Reading an antibody interface, replacement by replacement

The target is a DUF3173 family protein from Streptococcaceae.

Target sequence: MIILVDKNDLMQLTGYSKTQSQNLIRRAKEKLVLEGLDWYKNKAIGRVPILAVEEILGYPIRNDTIEDVEKVG

Starting antibody Fv, numbered sequentially along each chain: VH: QVQLVQSGAELKKPGASVKLSCKASGYTFTKYAISWVKQATGQGLEWIGEINPNYGDTYYNEKFKGRATLTADKSTSTAYMELRSLRSEDSAVYFCARADGRGALDIWGTGTTVTVSS VL: DIQMTQSPSSLSASVGDRVTITCKASDHIHNHLAWYQQKPGQAPRLLISGASTLQTGVPSRFSGSGTGKDYTLTISSLQPEDFATYYCQQDYGDTSTFGGGTKVEIK

Computed backbone of the complex, before any changes:
Amino acid sequence: MIILVDKNDLMQLTGYSKTQSQNLIRRAKEKLVLEGLDWYKNKAIGRVPILAVEEILGYPIRNDTIEDVEKVG
Amino acid sequence: QVQLVQSGAELKKPGASVKLSCKASGYTFTKYAISWVKQATGQGLEWIGEINPNYGDTYYNEKFKGRATLTADKSTSTAYMELRSLRSEDSAVYFCARADGRGALDIWGTGTTVTVSS
Amino acid sequence: DIQMTQSPSSLSASVGDRVTITCKASDHIHNHLAWYQQKPGQAPRLLISGASTLQTGVPSRFSGSGTGKDYTLTISSLQPEDFATYYCQQDYGDTSTFGGGTKVEIK
């Protein structure tokens, strides 16, 4: 089963701010497009596979553990 | 050292506009959001809005939407807040502050006093 | 918008007292809650982020707790330098909001 997350899901799972969570969504979409998934070029898509976010972070986030996150510009 | 340096005090008449600056130093400007906070004399803190300097995303308190504009200049590491159609109730100290990764305001400027008088 | 109801609005306490300040959100904020201290003529100072994480340099007598809608700042043993106004702030909603503040005065 593929778990999809939006900005608000990331805020709850990670404790990161609106800004950092939106940046993660944006980066995950860019990563997926580079992997050939052109669906994620669509600006209206606000949900991404949780694994794409975990690959950016370098650790799993499927529980309520708050993790350190490098600021994203 | 990490700091936010705010522009000097402003004296304005009703109906005018003001543009306040907030220059960041000692950290990577584009990695942190900048929030703006109002405090009238003897009053509490009121959040105005926030800007992501890297991508330009903005969020506004509805009370200020349409009158406040937040911008950021990456080349000078400076955030700006413009407030238009000034009224006497806009007289306050205006702070800029850096938001950390959890959205808490960890570094504050010293504030800019804006006085609006007829 | 998520409203923050902070109580009490003021309190008087003696040095050494345990002080408790509460903030109630009108909707769940999932621990996106910060606490600030402000002294007259100064910018606010961040004490606690993420509801319970103490900022570097903040004395360990300060602590934060809570979940859902209900959050508490505790000063375990009040010191003379703790006389200030304290604010909570939620940053979960699309807009952020501060509580109304709690002025802590020496008896």

Every structure and effect on binding here is a computer prediction, not a measurement.

Q: Is any binding penalty predicted for heavy-chain Y55N with G101W?

A: Yes, a large one. In the starting design, Y55 rests against target N23 and R26, and G101 forms a backbone-to-backbone hydrogen bond with target S17. The new design cannot be placed reliably. Asparagine offers less packing surface and tryptophan may crowd the backbone, so either could be responsible.

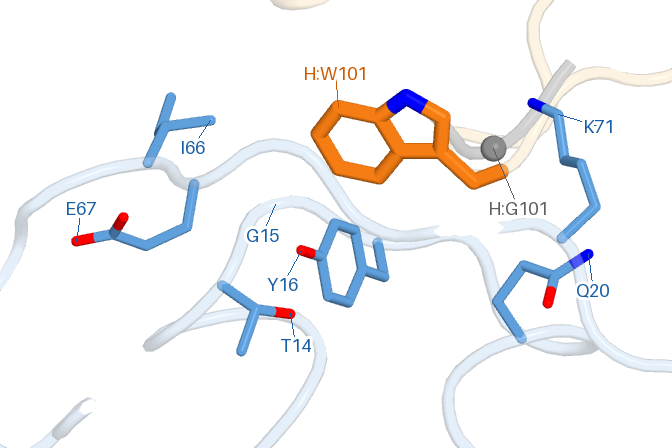
Heavy-chain G101W near target G15, Y16 and Q20, with the old residue gray, the new orange and the target's blue. Throughout, dashed lines are the polar contacts of just the one model drawn; only those that persist from model to model count as bonds in the text.

Q: Going by predicted binding, would I regret ordering light-chain H30Y with Y92F?

A: Probably; modelled binding gets far worse. Both original rings lie against target Q12, and Y92 also hydrogen-bonds to it and touches target M11. Tyrosine is larger than histidine and phenylalanine lacks a hydroxyl, but no dependable structure shows which matters.

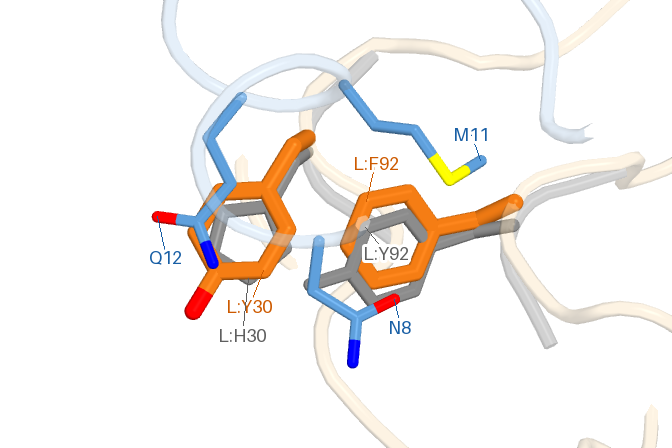
Light-chain H30Y and Y92F beside target N8, M11 and Q12.

Q: Do light-chain D91E and D94N leave predicted binding intact?

A: Yes, essentially untouched. E91 keeps the salt bridge to target K18, while neutral N94 gives up the one to target K7 and only grazes both lysines. The K7 bridge therefore seems dispensable in this pairing. The start remains the best design so far.

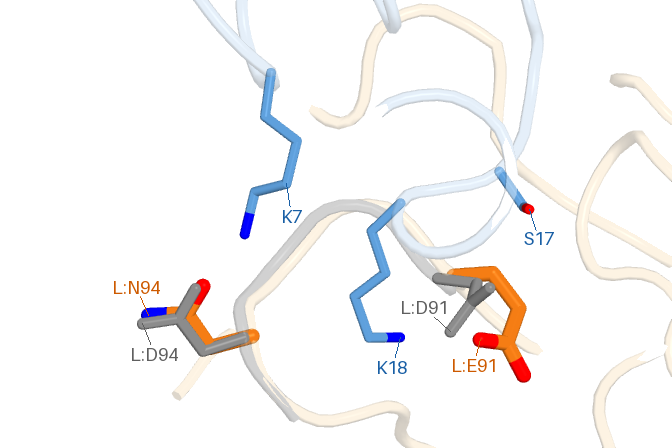
Light-chain D91E and D94N with target K7, S17 and K18.

Q: Against the best design so far, do heavy-chain R102Y and G103L improve modelled binding?

A: No, it declines sharply. Both original residues only brush target S17, with R102 also near target G15 and K71. Such faint contacts do not explain the drop, and the new arrangement is uncertain. The loop may need glycine's flexibility.

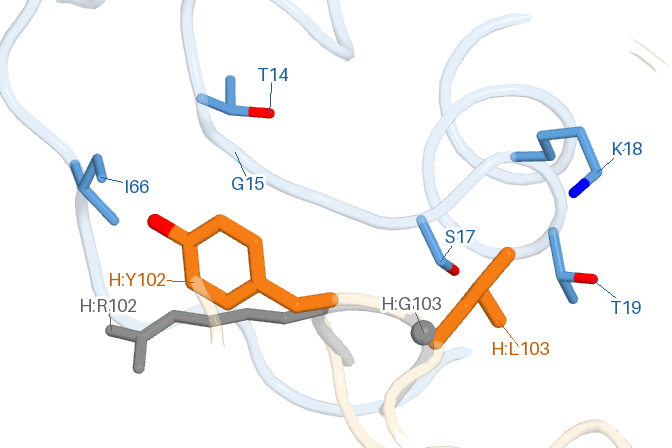
Heavy-chain R102Y and G103L near target G15, S17 and K18.

Q: After heavy-chain A33Q and Y59D, is the binder expected to attach better?

A: No, much less well. A33 originally sits against target T19, and Y59 against target K18. No trustworthy complex emerges. Glutamine may be too long for alanine's space, and aspartate cannot offer lysine a broad ring to lie on.

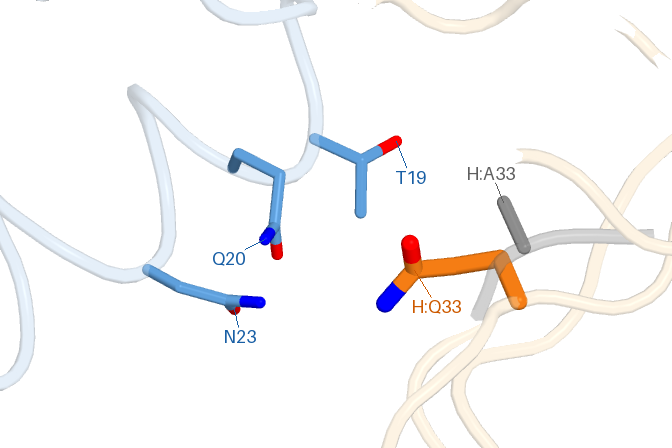
Heavy-chain A33Q with target T19, Q20 and N23.

Q: In which direction do heavy-chain A33N and D100E push predicted binding?

A: Steeply downward, leaving the binder's placement unclear. Both replacements add size, at A33 against target T19 and at D100, which only skims target S17. Crowding at T19 is again plausible, though unproven.

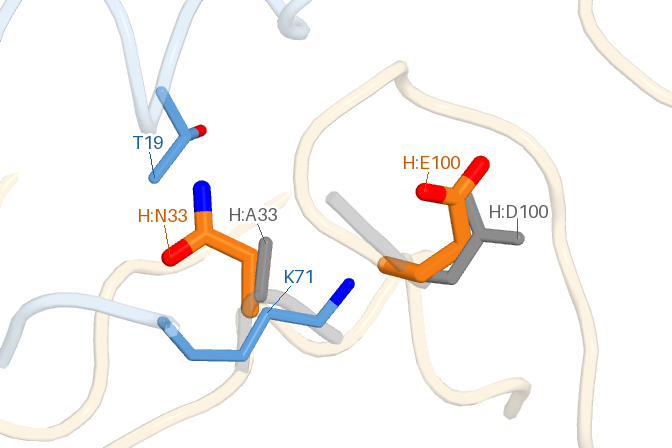
Heavy-chain A33N and D100E with target T19 and K71.

Q: Is there any computed binding penalty from light-chain G93N with D94R?

A: Yes, a severe one. G93's backbone had hydrogen-bonded to target K18, and D94 had paired with target K7. The new contacts are unknown, but a positive arginine near these lysines may be repelled.

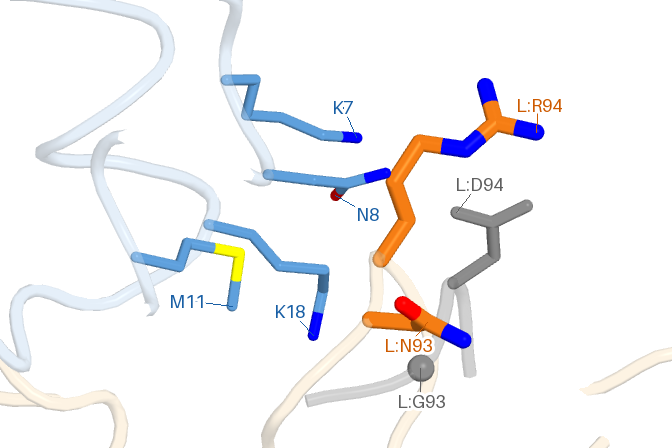
Light-chain G93N and D94R near target K7, M11 and K18.

Q: Binding-wise, would I regret ordering heavy-chain A33L with G101D?

A: Probably; predicted binding is far worse, with no settled geometry. These replacements put bulk against target T19 and charge at the backbone bond to target S17. Larger residues at heavy-chain 33, polar or greasy, fare poorly, though always alongside another replacement.

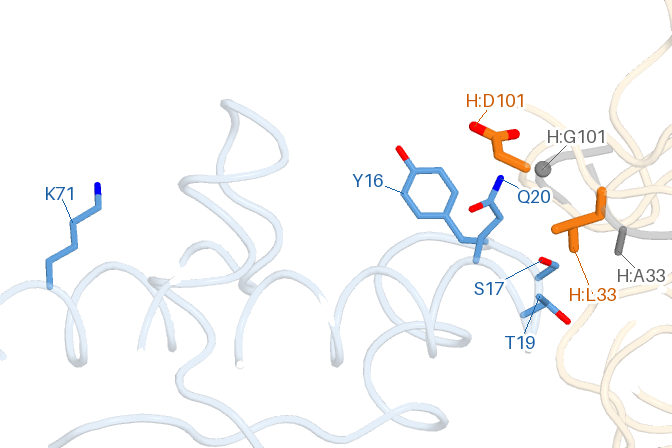
Heavy-chain A33L and G101D near target S17, T19 and Q20.

Q: Do heavy-chain N54E and light-chain Y92F leave predicted binding intact?

A: Yes, and they improve it, so both are carried forward. Heavy-chain N54 had no lasting target contact, and E54 just reaches target N23. Light-chain F92 loses the hydrogen bond to target Q12 but still lies against M11 and Q12, so the ring seems sufficient. These contacts do not explain the gain. They do cast suspicion on light-chain H30Y in the earlier design with Y92F.

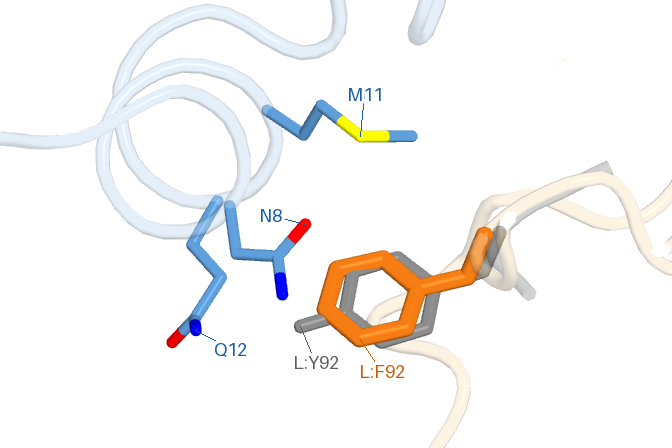
Light-chain Y92F beside target N8, M11 and Q12.

Q: Compared with the best design so far, do heavy-chain K31L and light-chain G93W improve modelled binding?

A: No, it declines. Heavy-chain L31 keeps the backbone hydrogen bond to target Q20. Light-chain W93 makes one to target K18, which G93 only grazes in the best design so far, and heavy-chain Y59 gains a hydrogen bond to target K7. The contacts leave the decline unexplained.

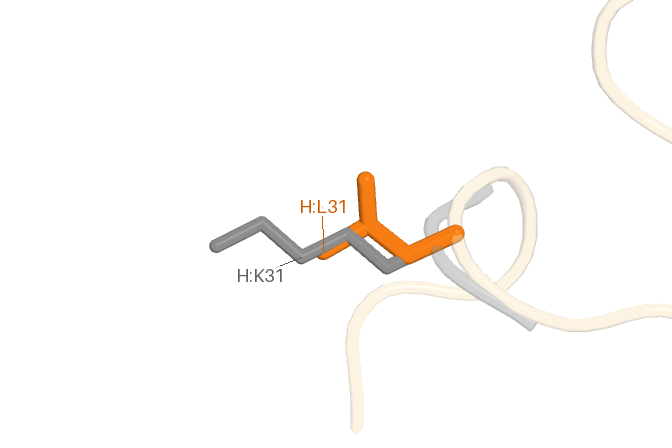
Heavy-chain K31L, with no target residue close enough to draw.

Q: After heavy-chain N52Y and D57E, is the binder expected to attach better?

A: No, less well. E57 preserves the salt bridge with target R26. Y52 still leans on target T19 but loses asparagine's hydrogen bond to target N23, a plausible source of the cost.

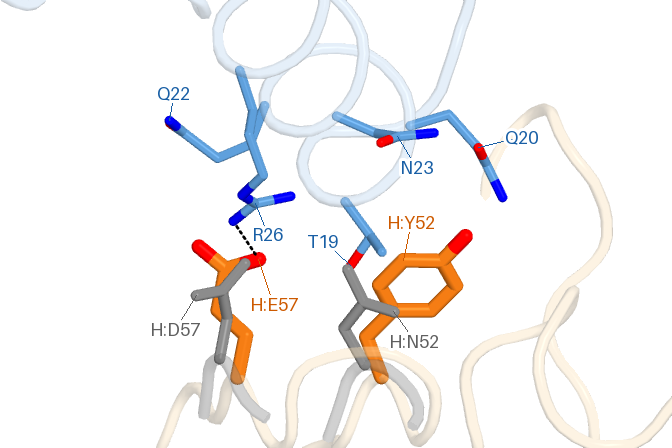
Heavy-chain N52Y and D57E with target T19, N23 and R26.

Q: In which direction do heavy-chain K31I and Y59Q push predicted binding?

A: Downward. I31 retains the backbone bond to target Q20, but Q59 loses tyrosine's packing against target K18. Light-chain D91 gains a backbone hydrogen bond to that lysine, apparently too little to compensate.

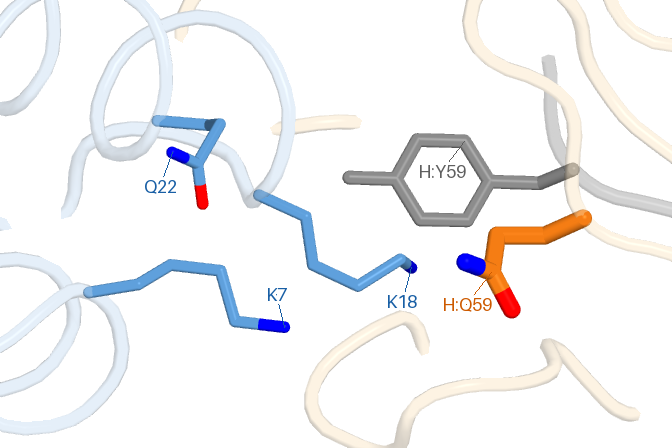
Heavy-chain Y59Q near target K7, K18 and Q22.

Q: Is any binding penalty expected from heavy-chain I34V with light-chain H32I?

A: Yes, a large one, and no reliable complex is found. Heavy-chain I34 had no consistent target contact, whereas light-chain H32 nestled against target M11 and G15 and hydrogen-bonded to M11's backbone. Isoleucine's side chain cannot make that bond, so H32I is the likelier cause.

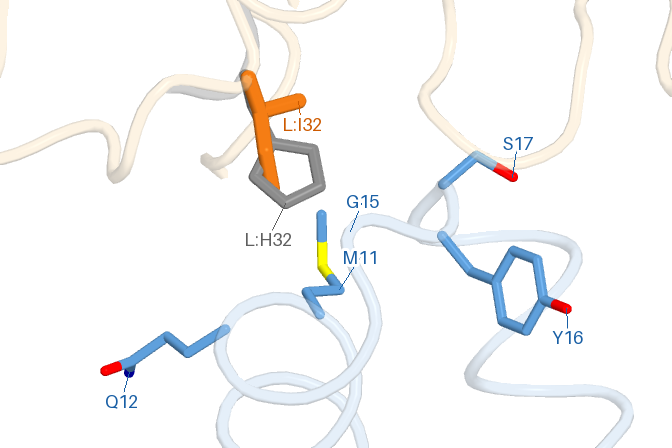
Light-chain H32I beside target M11, Q12 and G15.

Q: Going by predicted binding, would I regret ordering heavy-chain Y55R with light-chain D91S?

A: Probably; modelled binding gets far worse. Heavy-chain Y55 had covered target N23 and R26, and light-chain D91 had paired with target K18. The new placement is doubtful, but arginine may repel R26, and serine cannot balance K18's charge.

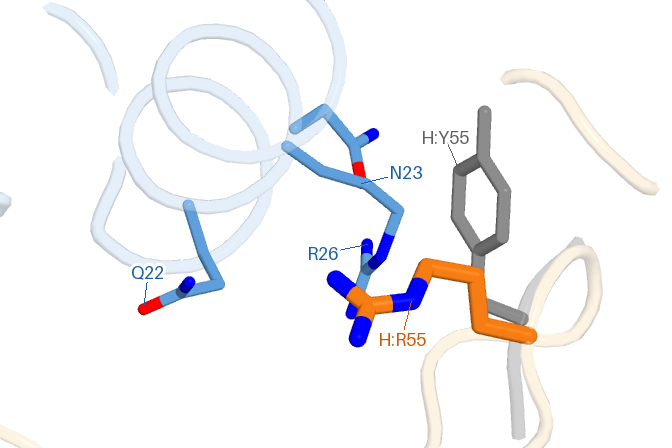
Heavy-chain Y55R with target Q22, N23 and R26.

Q: Do heavy-chain K31D and light-chain D91N leave predicted binding intact?

A: No, they impair it. Heavy-chain D31 keeps the backbone bond to target Q20, while light-chain N91 trades the salt bridge with target K18 for a hydrogen bond. That lost charge may matter, although every design replacing heavy-chain K31 also falls behind.

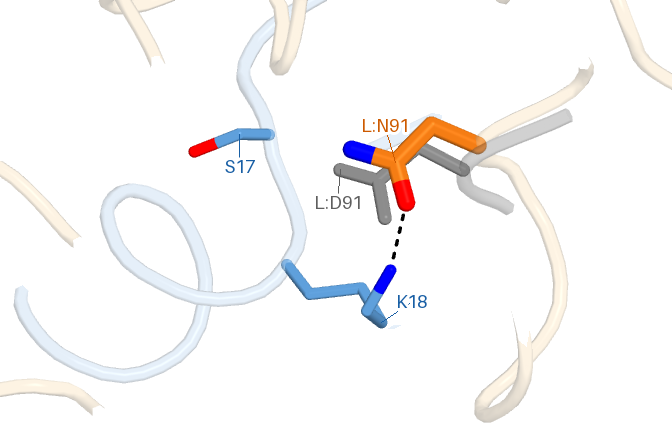
Light-chain D91N beside target S17 and K18.

Q: Against the best design so far, do heavy-chain Y32H and light-chain T95S improve modelled binding?

A: Yes, it improves, and both are kept. Heavy-chain 32 has no stable target contact before or after. Light-chain T95 had none either, but S95 hydrogen-bonds to target K18 through its backbone. Light-chain D91 adds a similar bond, heavy-chain E50 now rests against K18, and heavy-chain Y59 against target K7. The smaller serine may let the loops settle around these lysines, though neither replacement is tested alone.

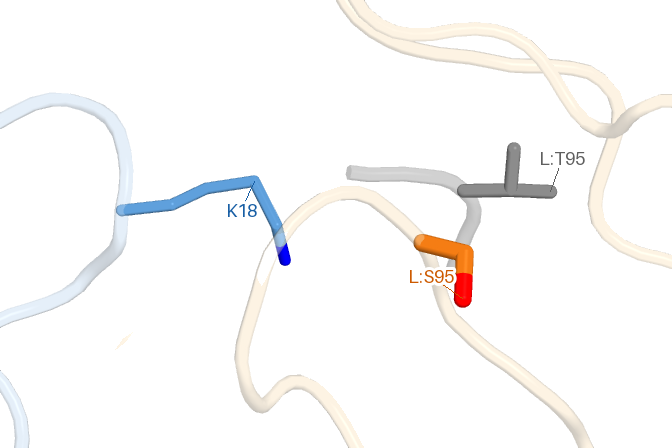
Light-chain T95S with target K18.

The best design overall carries heavy-chain Y32H and N54E with light-chain Y92F and T95S, and is predicted to bind far better than the start.

Final sequence: VH: QVQLVQSGAELKKPGASVKLSCKASGYTFTKHAISWVKQATGQGLEWIGEINPEYGDTYYNEKFKGRATLTADKSTSTAYMELRSLRSEDSAVYFCARADGRGALDIWGTGTTVTVSS VL: DIQMTQSPSSLSASVGDRVTITCKASDHIHNHLAWYQQKPGQAPRLLISGASTLQTGVPSRFSGSGTGKDYTLTISSLQPEDFATYYCQQDFGDSSTFGGGTKVEIK

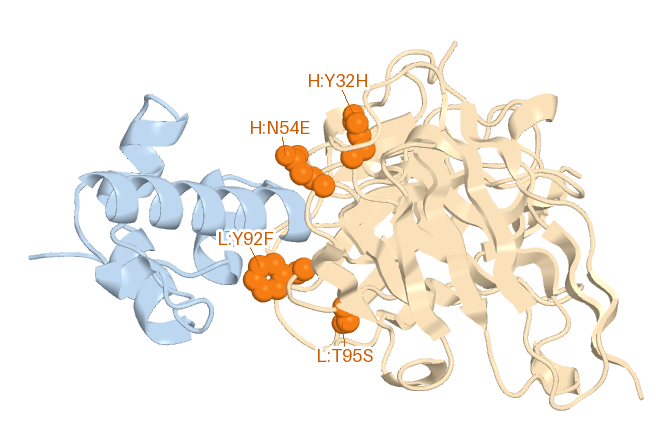
The whole final complex, target pale blue and binder pale orange, with side chains that differ from the start as orange spheres.

The predictions favor a binder that surrounds target K18 with an acid at light-chain 91, backbone hydrogen bonds from that same loop, and a ring at heavy-chain 59. Along target M11 and Q12, they favor histidines at light-chain 30 and 32 and a ring at 92, whose hydroxyl appears optional. Along the target helix bearing T19, N23 and R26, the heavy chain supplies a small A33, hydrogen bonds from E50 and N52, an aromatic Y55 and an acid at 57.

Because the replacements come in pairs, these preferences are inferences. The predictions argue against enlarging heavy-chain A33 or the glycines at heavy-chain 101 and 103 and light-chain 93, replacing heavy-chain K31, neutralizing light-chain D91, or adding positive charge opposite target K7 and R26.